Q: Which surface of the target, a pilin from Massilia frigida, does this 77-residue minibinder cover?

The target sequence is: VALPAYQDYVAKTKVTAAADEAAGGRTGIDTEVMQSPNLSAAAAMQATKMQAESINCTITTTAATAGVVDLSCTIKGGPASVTGKTVTWSRATSGNWTCKAIGVAAEHTTPSCPP

The starting binder is: SEELEEVAAALRRKLEQYHAKGKAAEPMLEAVDAEGGDDEDTKALRRYLLRRQQILASMLEYLFERLEEVEEEMENN

Modelled complex:
């Protein structure tokens, strides 16, 4: 009982931290796509002002097409339920960002970043 | 051995202590997330609380790995 409970705590913390870390790159992308709505994946990643590798994440982006772009953290470490899974912030043409915790069980997510 | 059993018991106690600290701290972070304020003070508080949760989670991971190693050693003896 205690062992699964702490693993759930760690898993949820890893997912929350992944979403928070990736969220930090959104502003740079917003700024850049307002100037040039089509960016190569490399340019979009550069726009995040983030390092690709952190303690918690491998950060990647897609190319931006008409302002549409995905910004993702692939989770490093943690329980098997979340390690290697992806938390993705997706930008719409409107400029709205939504978050998904891809492949993550609902109990390890938050309402702001559902599976 | 008796020494390994004592180490395992100490690790389990530390795991429980850090887990309890993490669980006790969760409600404030959840409340700050639910409020969703954009002011700098709220954003700074959220980052601080999340960083503390990450540190506690890292300590739990470390202690769990140590406990697994001790338990494997006990199984082999």

A: Mostly one face of the target's N-terminal helix, against which it lays two helices. Its first helix sets His19 against target Ala5, Tyr6 and Tyr9, while its second follows the target from Leu3 to Asp20. Binder Glu30, Arg46 and Glu61 form salt bridges with target Lys12, Asp20 and Lys14, respectively. All structures and outcomes here are a model's predictions, and real binding may differ.

Q: With the starting binder as the running best, what do the substitutions A57V and E61D do?

A: They make binding less likely, by the model. In the binder's second helix, Ala57 rests on target Val10 and Thr13, and valine also reaches Tyr9 and Lys14. Binder Asp61 keeps the salt bridge but loses glutamate's packing on target Val10 and its hydrogen bond to the Gly78 backbone. Either the shorter acid or the bulkier valine could be responsible.

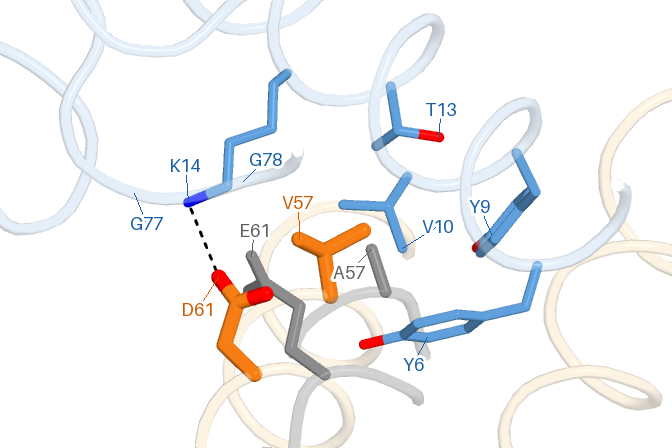
A57V and E61D near target Val10, Thr13 and Lys14, with old side chains gray, new ones orange and target residues blue. Only one of the repeated predictions is pictured each time, with dashes for its possible hydrogen bonds; the text goes by what most predictions agree on, which may be fewer bonds.

Q: What about R46F, L56M and E61K?

A: This variant is far less likely to bind, and the model cannot place it reliably. It removes the second helix's salt bridges to target Asp20 and Lys14, and binder Lys61 may repel that lysine. Binder Leu56 only grazes target Tyr9 to begin with.

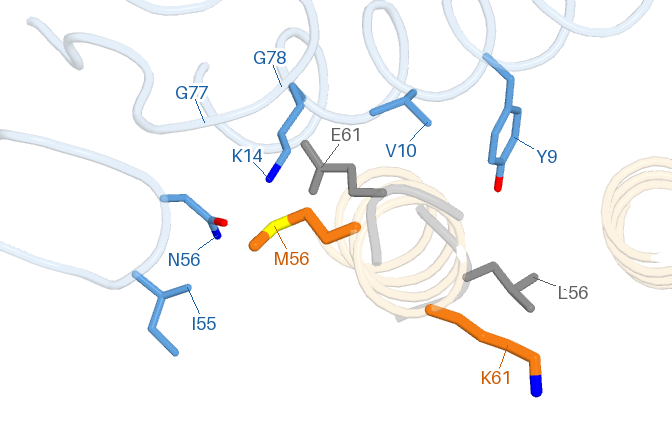
E61K and L56M laid onto the earlier design's pose, near target Tyr9, Val10 and Lys14.

Q: And H19L, G22I and Q54H?

A: Predicted binding becomes far less likely, with no dependable arrangement of the chains. In the running best, binder His19 sits among target Ala5, Tyr6 and Tyr9, binder Gly22 skims that same Tyr9, and binder Gln54 meets target Ala17. Isoleucine may crowd Tyr9 where glycine leaves room, though nothing isolates its effect.

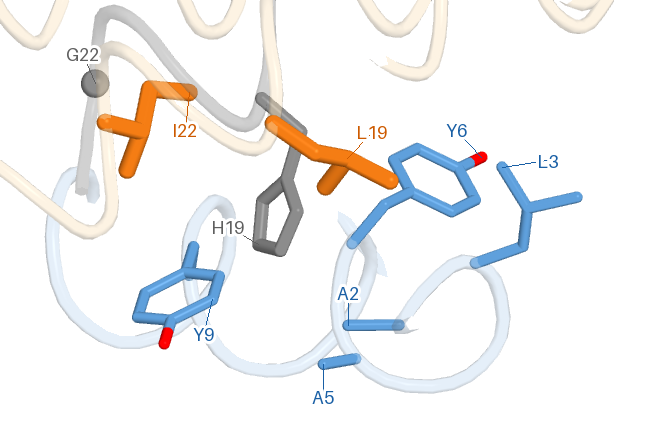
H19L and G22I beside target Ala5, Tyr6 and Tyr9.

Q: How do E26D and R51K fare?

A: The model finds the variant less likely to bind and leaves its placement uncertain. Binder Glu26, in the first helix, leans on target Tyr9, whereas binder Arg51 has no consistent partner. Both charges are preserved, so shorter reach at position 26 is one possible cause.

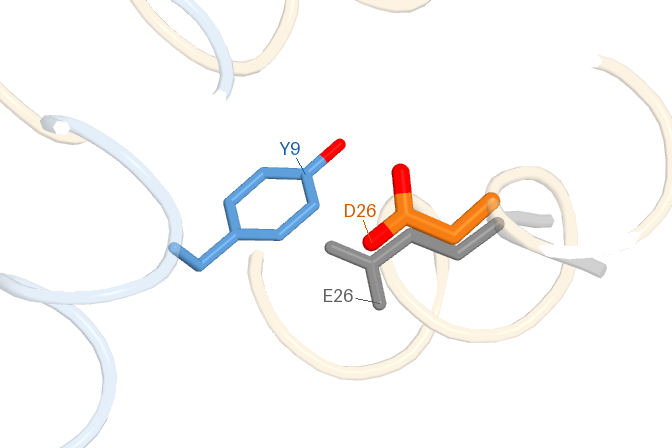
E26D beside target Tyr9.

Q: What happens with R46Q, Q53R and L60F?

A: Binding is far less likely, by the model. The original second-helix residues supply a salt bridge to target Asp20, a hydrogen bond to Tyr9, and packing on Tyr9 and Val10, respectively. Glutamine lacks the charge and the other two add bulk, but there is no reliable complex to show what matters most.

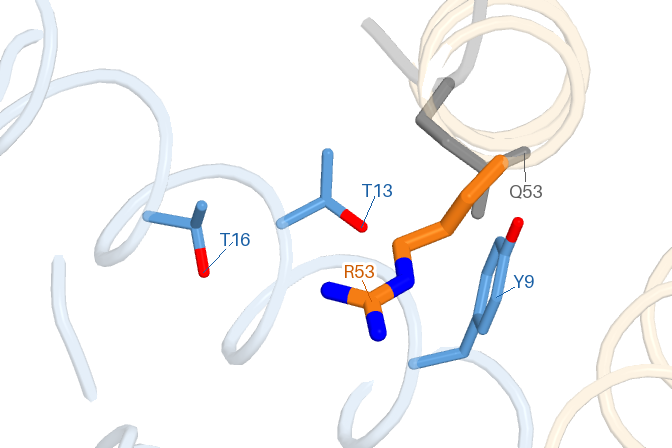
Q53R near target Tyr9, Thr13 and Thr16.

Q: What of E26D, R46M and A57K?

A: This variant is far less likely to bind, and its modelled position is unresolved. It shortens a side chain resting on target Tyr9 and removes the charge paired with target Asp20. It also puts a long, charged lysine where binder Ala57 fits against target Val10 and Thr13, plausibly too tight a space.

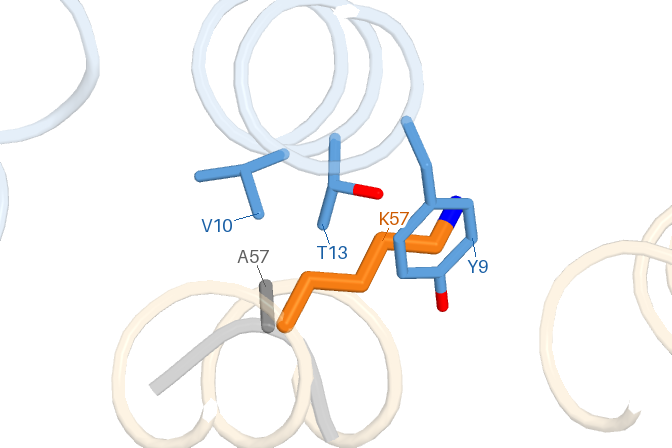
A57K laid onto the earlier design's pose, by target Tyr9, Val10 and Thr13.

Q: What does L50F do alone?

A: It leaves the design far less likely to bind, by the model. Binder Leu50, in the second helix, nestles against target Thr16, Ala17 and Asp20. No trustworthy complex emerges with phenylalanine, suggesting that this patch cannot accommodate a broad, rigid ring, even a hydrophobic one.

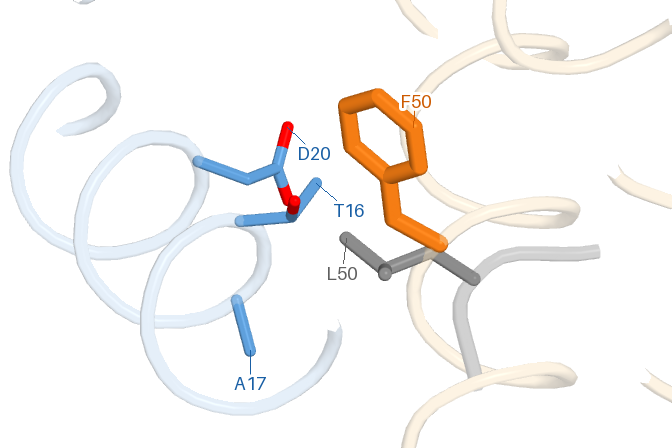
L50F by target Thr16, Ala17 and Asp20.

Q: And F64M?

A: The model rates it far more likely to bind, and it becomes the running best. Binder Met64, further along the second helix, keeps phenylalanine's contacts with target Leu3 and Tyr6 and adds Gln7. A flexible chain may follow this surface better than a ring. Binder Gln53 also shifts its hydrogen bond from target Tyr9 to Thr13, against which both it and binder Gln54 now rest.

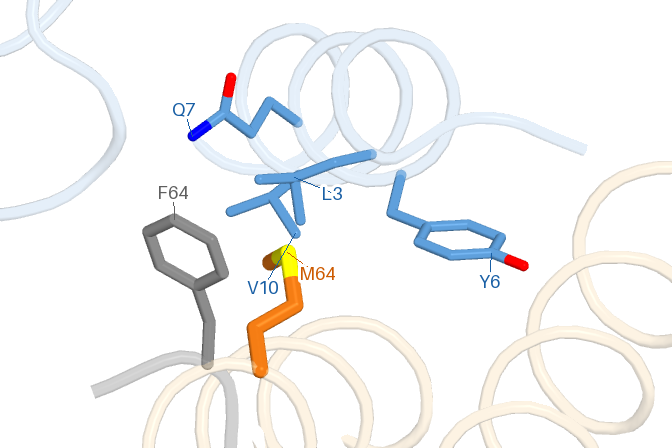
F64M among target Leu3, Tyr6, Gln7 and Val10.

Q: How about L56A with E61Y?

A: Modelled binding is far less likely. Binder Ala56 loses leucine's light touch on target Tyr9, and binder Tyr61 leaves target Val10 and Lys14 for Gly77, Gly78 and Pro79. The binder's first helix rearranges its contacts with target Tyr9 and loses the salt bridge to Lys12. The new contacts apparently cannot replace those along the target helix.

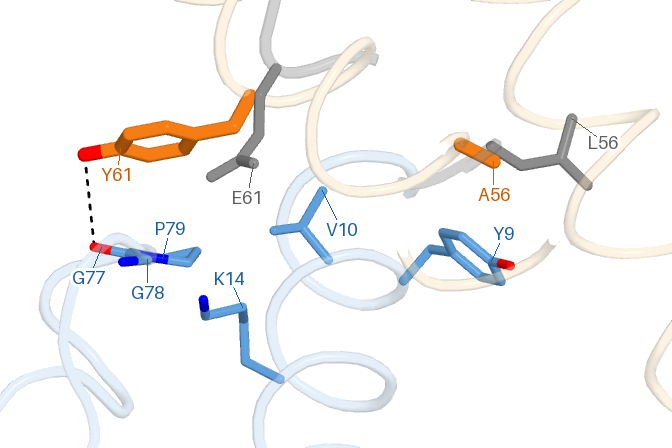
E61Y and L56A with target Tyr9, Val10, Lys14 and Gly78.

Q: What comes of L50F with E61D?

A: The pair is far less likely to bind, with no settled pose in the model. Aspartate shortens the binder's reach toward target Val10 and Lys14. Replacing the leucine facing target Ala17 is already harmful alone, so L50F may be explanation enough.

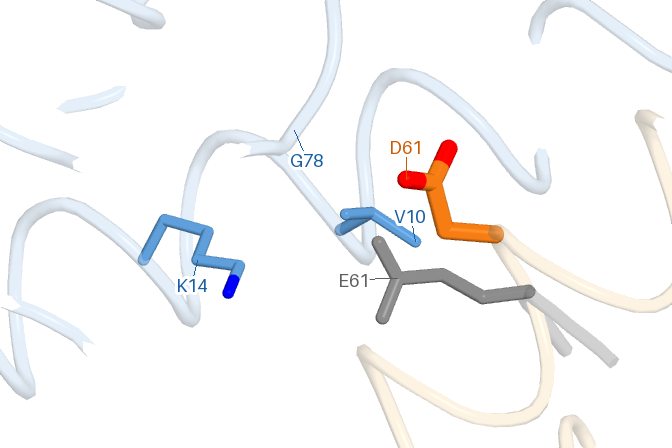
E61D near target Val10, Lys14 and Gly78.

Q: What about E26R, E35A and L56T?

A: Together they make binding more likely, by the model, and all three enter the running best. Binder Arg26 keeps the contact with target Tyr9, adds Lys12 and hydrogen-bonds to Thr13. Binder Thr56 settles against target Tyr9, and binder Gln53 returns its hydrogen bond to that tyrosine. Binder position 35 has no steady contact before or after. Fuller coverage around target Tyr9 may explain the gain, but no single substitution can be credited.

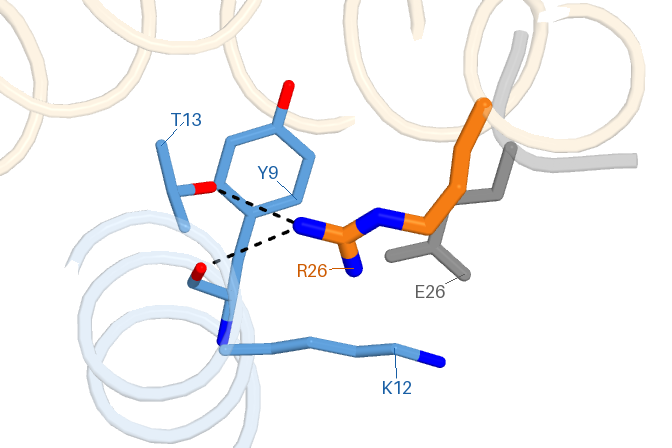
E26R beside target Tyr9, Lys12 and Thr13.

Q: And L15R, E16V and A57R?

A: These make binding far less likely, and the model offers no reliable fit. In the running best, first-helix Leu15 lies against target Tyr6, and binder Glu16 hydrogen-bonds to it. The substitutions upset that chemistry, while arginine may be too large for the binder alanine's place against target Val10 and Thr13.

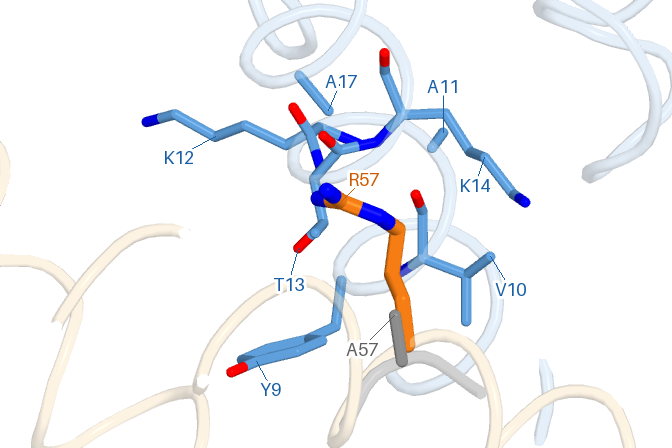
A57R laid onto the earlier design's pose, near target Tyr9, Val10, Thr13 and Lys14.

Q: What does D33E do?

A: The design is about as likely to bind, by the model, so the running best stands. Binder Asp33, in the first helix, brushes target Ser112, while glutamate brushes Thr16 and Thr110 instead. One marginal contact seems as good as another.

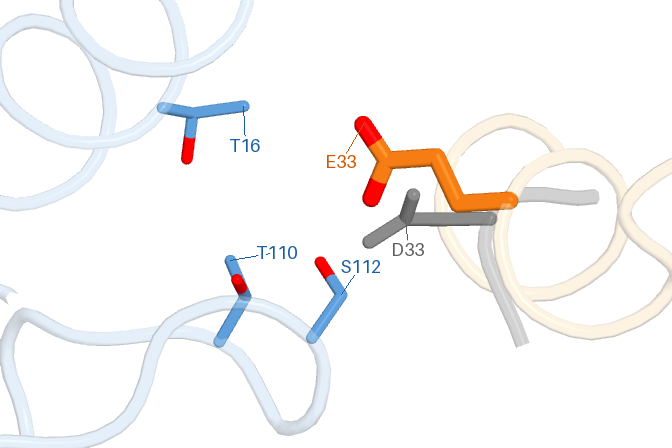
D33E near target Thr16, Thr110 and Ser112.

Q: How do R26M and D33V fare?

A: The prediction is that they make binding less likely. Binder Met26 keeps target Tyr9 but loses Lys12 and the hydrogen bond to Thr13. Binder Val33, like aspartate, hardly reaches target Ser112. Elsewhere, binder Glu61 loses its salt bridge to target Lys14.

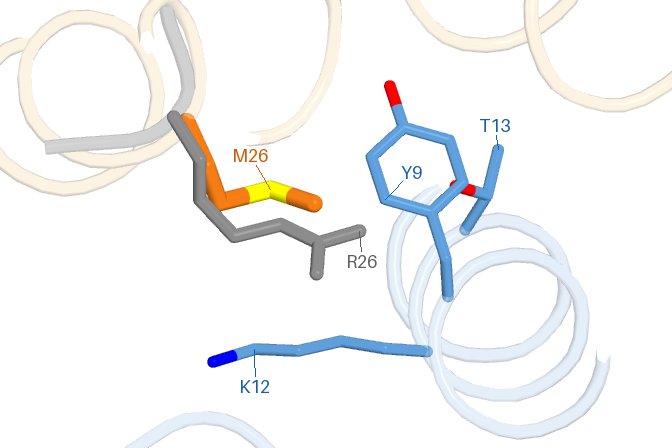
R26M with target Tyr9, Lys12 and Thr13.

Q: What about K23M?

A: The modelled chance of binding is essentially unchanged, and the substitution is not kept. In the binder's first helix, Met23 rests on target Tyr9, which lysine only skims. Binder Glu16 loses its hydrogen bond to target Tyr6, perhaps cancelling the gain.

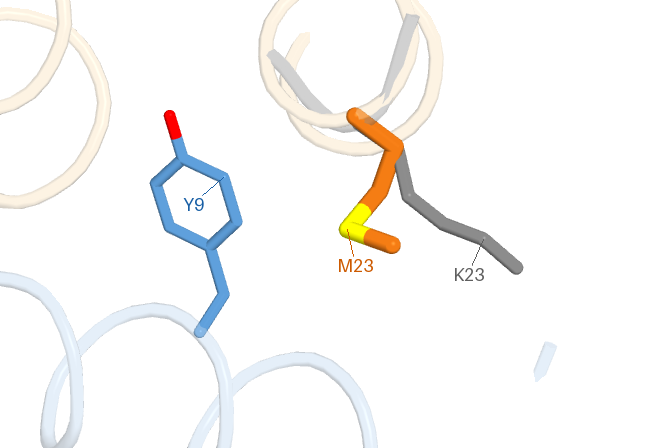
K23M beside target Tyr9.

Q: And R26M by itself?

A: It is about equally likely to bind, by the model, so arginine stays. Binder Met26 lies on target Tyr9 and Lys12 without the Thr13 hydrogen bond. Meanwhile, binder Asp33 hydrogen-bonds to the target's Ser112 backbone, and binder Ala34 meets target Pro111. This points to D33V as the liability in the earlier pair, possibly because valine's side chain cannot form that bond.

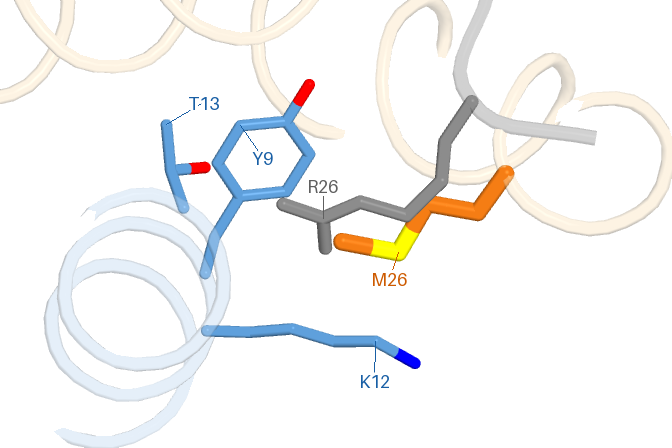
R26M near target Tyr9, Lys12 and Thr13.

Q: What happens with R26W and Q53A?

A: This variant is more likely to bind, by the model, and becomes the running best. Binder Trp26 spreads over target Tyr9, Lys12 and Thr13, replacing arginine's hydrogen bond with packing. Binder Ala53 gives up glutamine's hydrogen bond to target Tyr9 and may make room for the ring, although neither substitution appears alone. Binder Asp33 gains hydrogen bonds to target Thr110 and Ser112, while binder Glu30 loses its salt bridge to target Lys12.

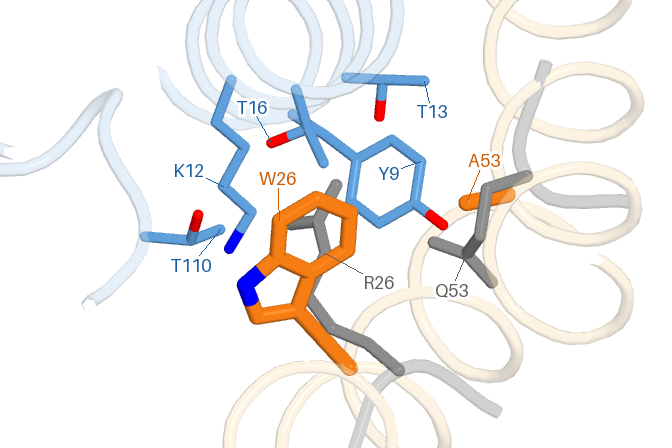
R26W and Q53A with target Tyr9, Lys12, Thr13 and Thr110.

Q: What does L15F do?

A: By the model, it makes binding less likely. Binder Phe15 keeps target Tyr6 and adds Val1. In the binder's second helix, however, Leu60 trades target Val10 for Tyr6, Ala57 loses target Tyr9, and Glu61 loses its salt bridge to target Lys14. The larger ring may nudge the binder out of register.

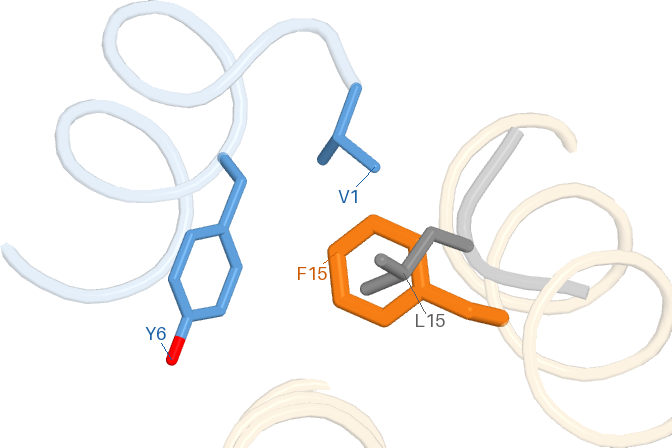
L15F beside target Val1 and Tyr6.

Q: How about L60A and E61G?

A: Binding is far less likely, and the model finds no convincing placement. Trimming these binder side chains removes the groups that cover target Tyr9 and Val10 and pair with Lys14. Glycine may also destabilize the binder's helix.

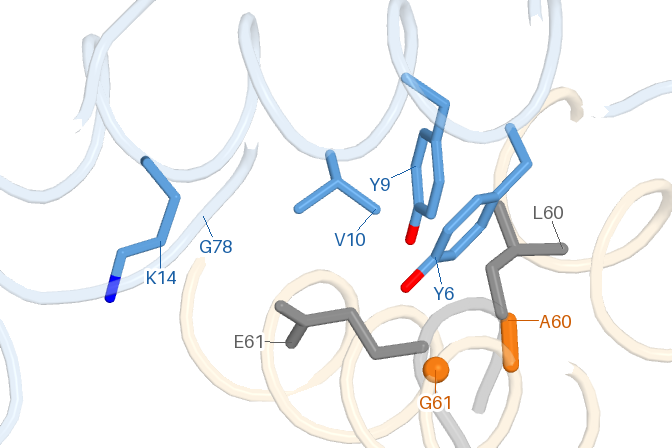
L60A and E61G near target Tyr9, Val10 and Lys14.

Q: Which design is best overall?

A: The one carrying E26W, E35A, Q53A, L56T and F64M. By the model, it is far more likely to bind than the starting binder, and its interface is confidently predicted.

Its sequence is: SEELEEVAAALRRKLEQYHAKGKAAWPMLEAVDAAGGDDEDTKALRRYLLRRAQITASMLEYLMERLEEVEEEMENN

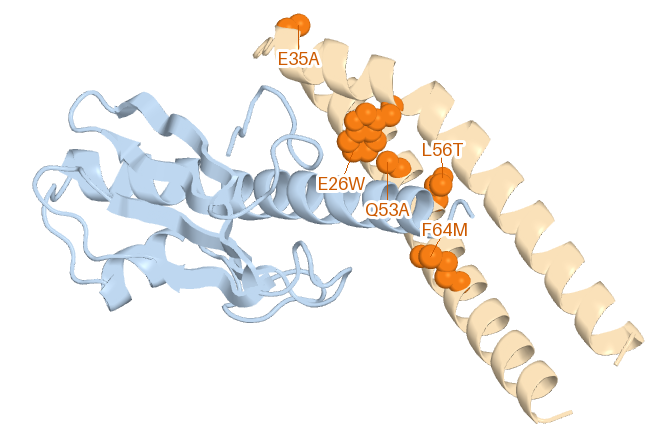
The whole final complex, with the target pale blue, the binder pale orange and side chains that differ from the start as orange spheres.

Q: What does this target want from a binder?

A: The predictions favor close packing along its N-terminal helix, especially around target Tyr9, which binder His19, Trp26, Thr56, Ala57 and Leu60 surround. The large ring at binder position 26 is favored in company with a small residue at 53. The clearest single gain is flexible methionine at binder position 64, against target Leu3, Tyr6 and Gln7.

The favored design also keeps polar anchors. Binder Glu61 pairs with target Lys14, and binder Arg46 and Arg47 with target Asp20. Binder Glu16 hydrogen-bonds to target Tyr6, and binder Asp33 to the target's loop at Thr110 and Ser112.

At binder positions 15 and 50, the predictions prefer leucine to phenylalanine. They also argue against enlarging binder Ala57 or replacing Arg46, Leu60 or Glu61, though that evidence comes only from combined substitutions. An added contact is not enough if it costs others along the helix.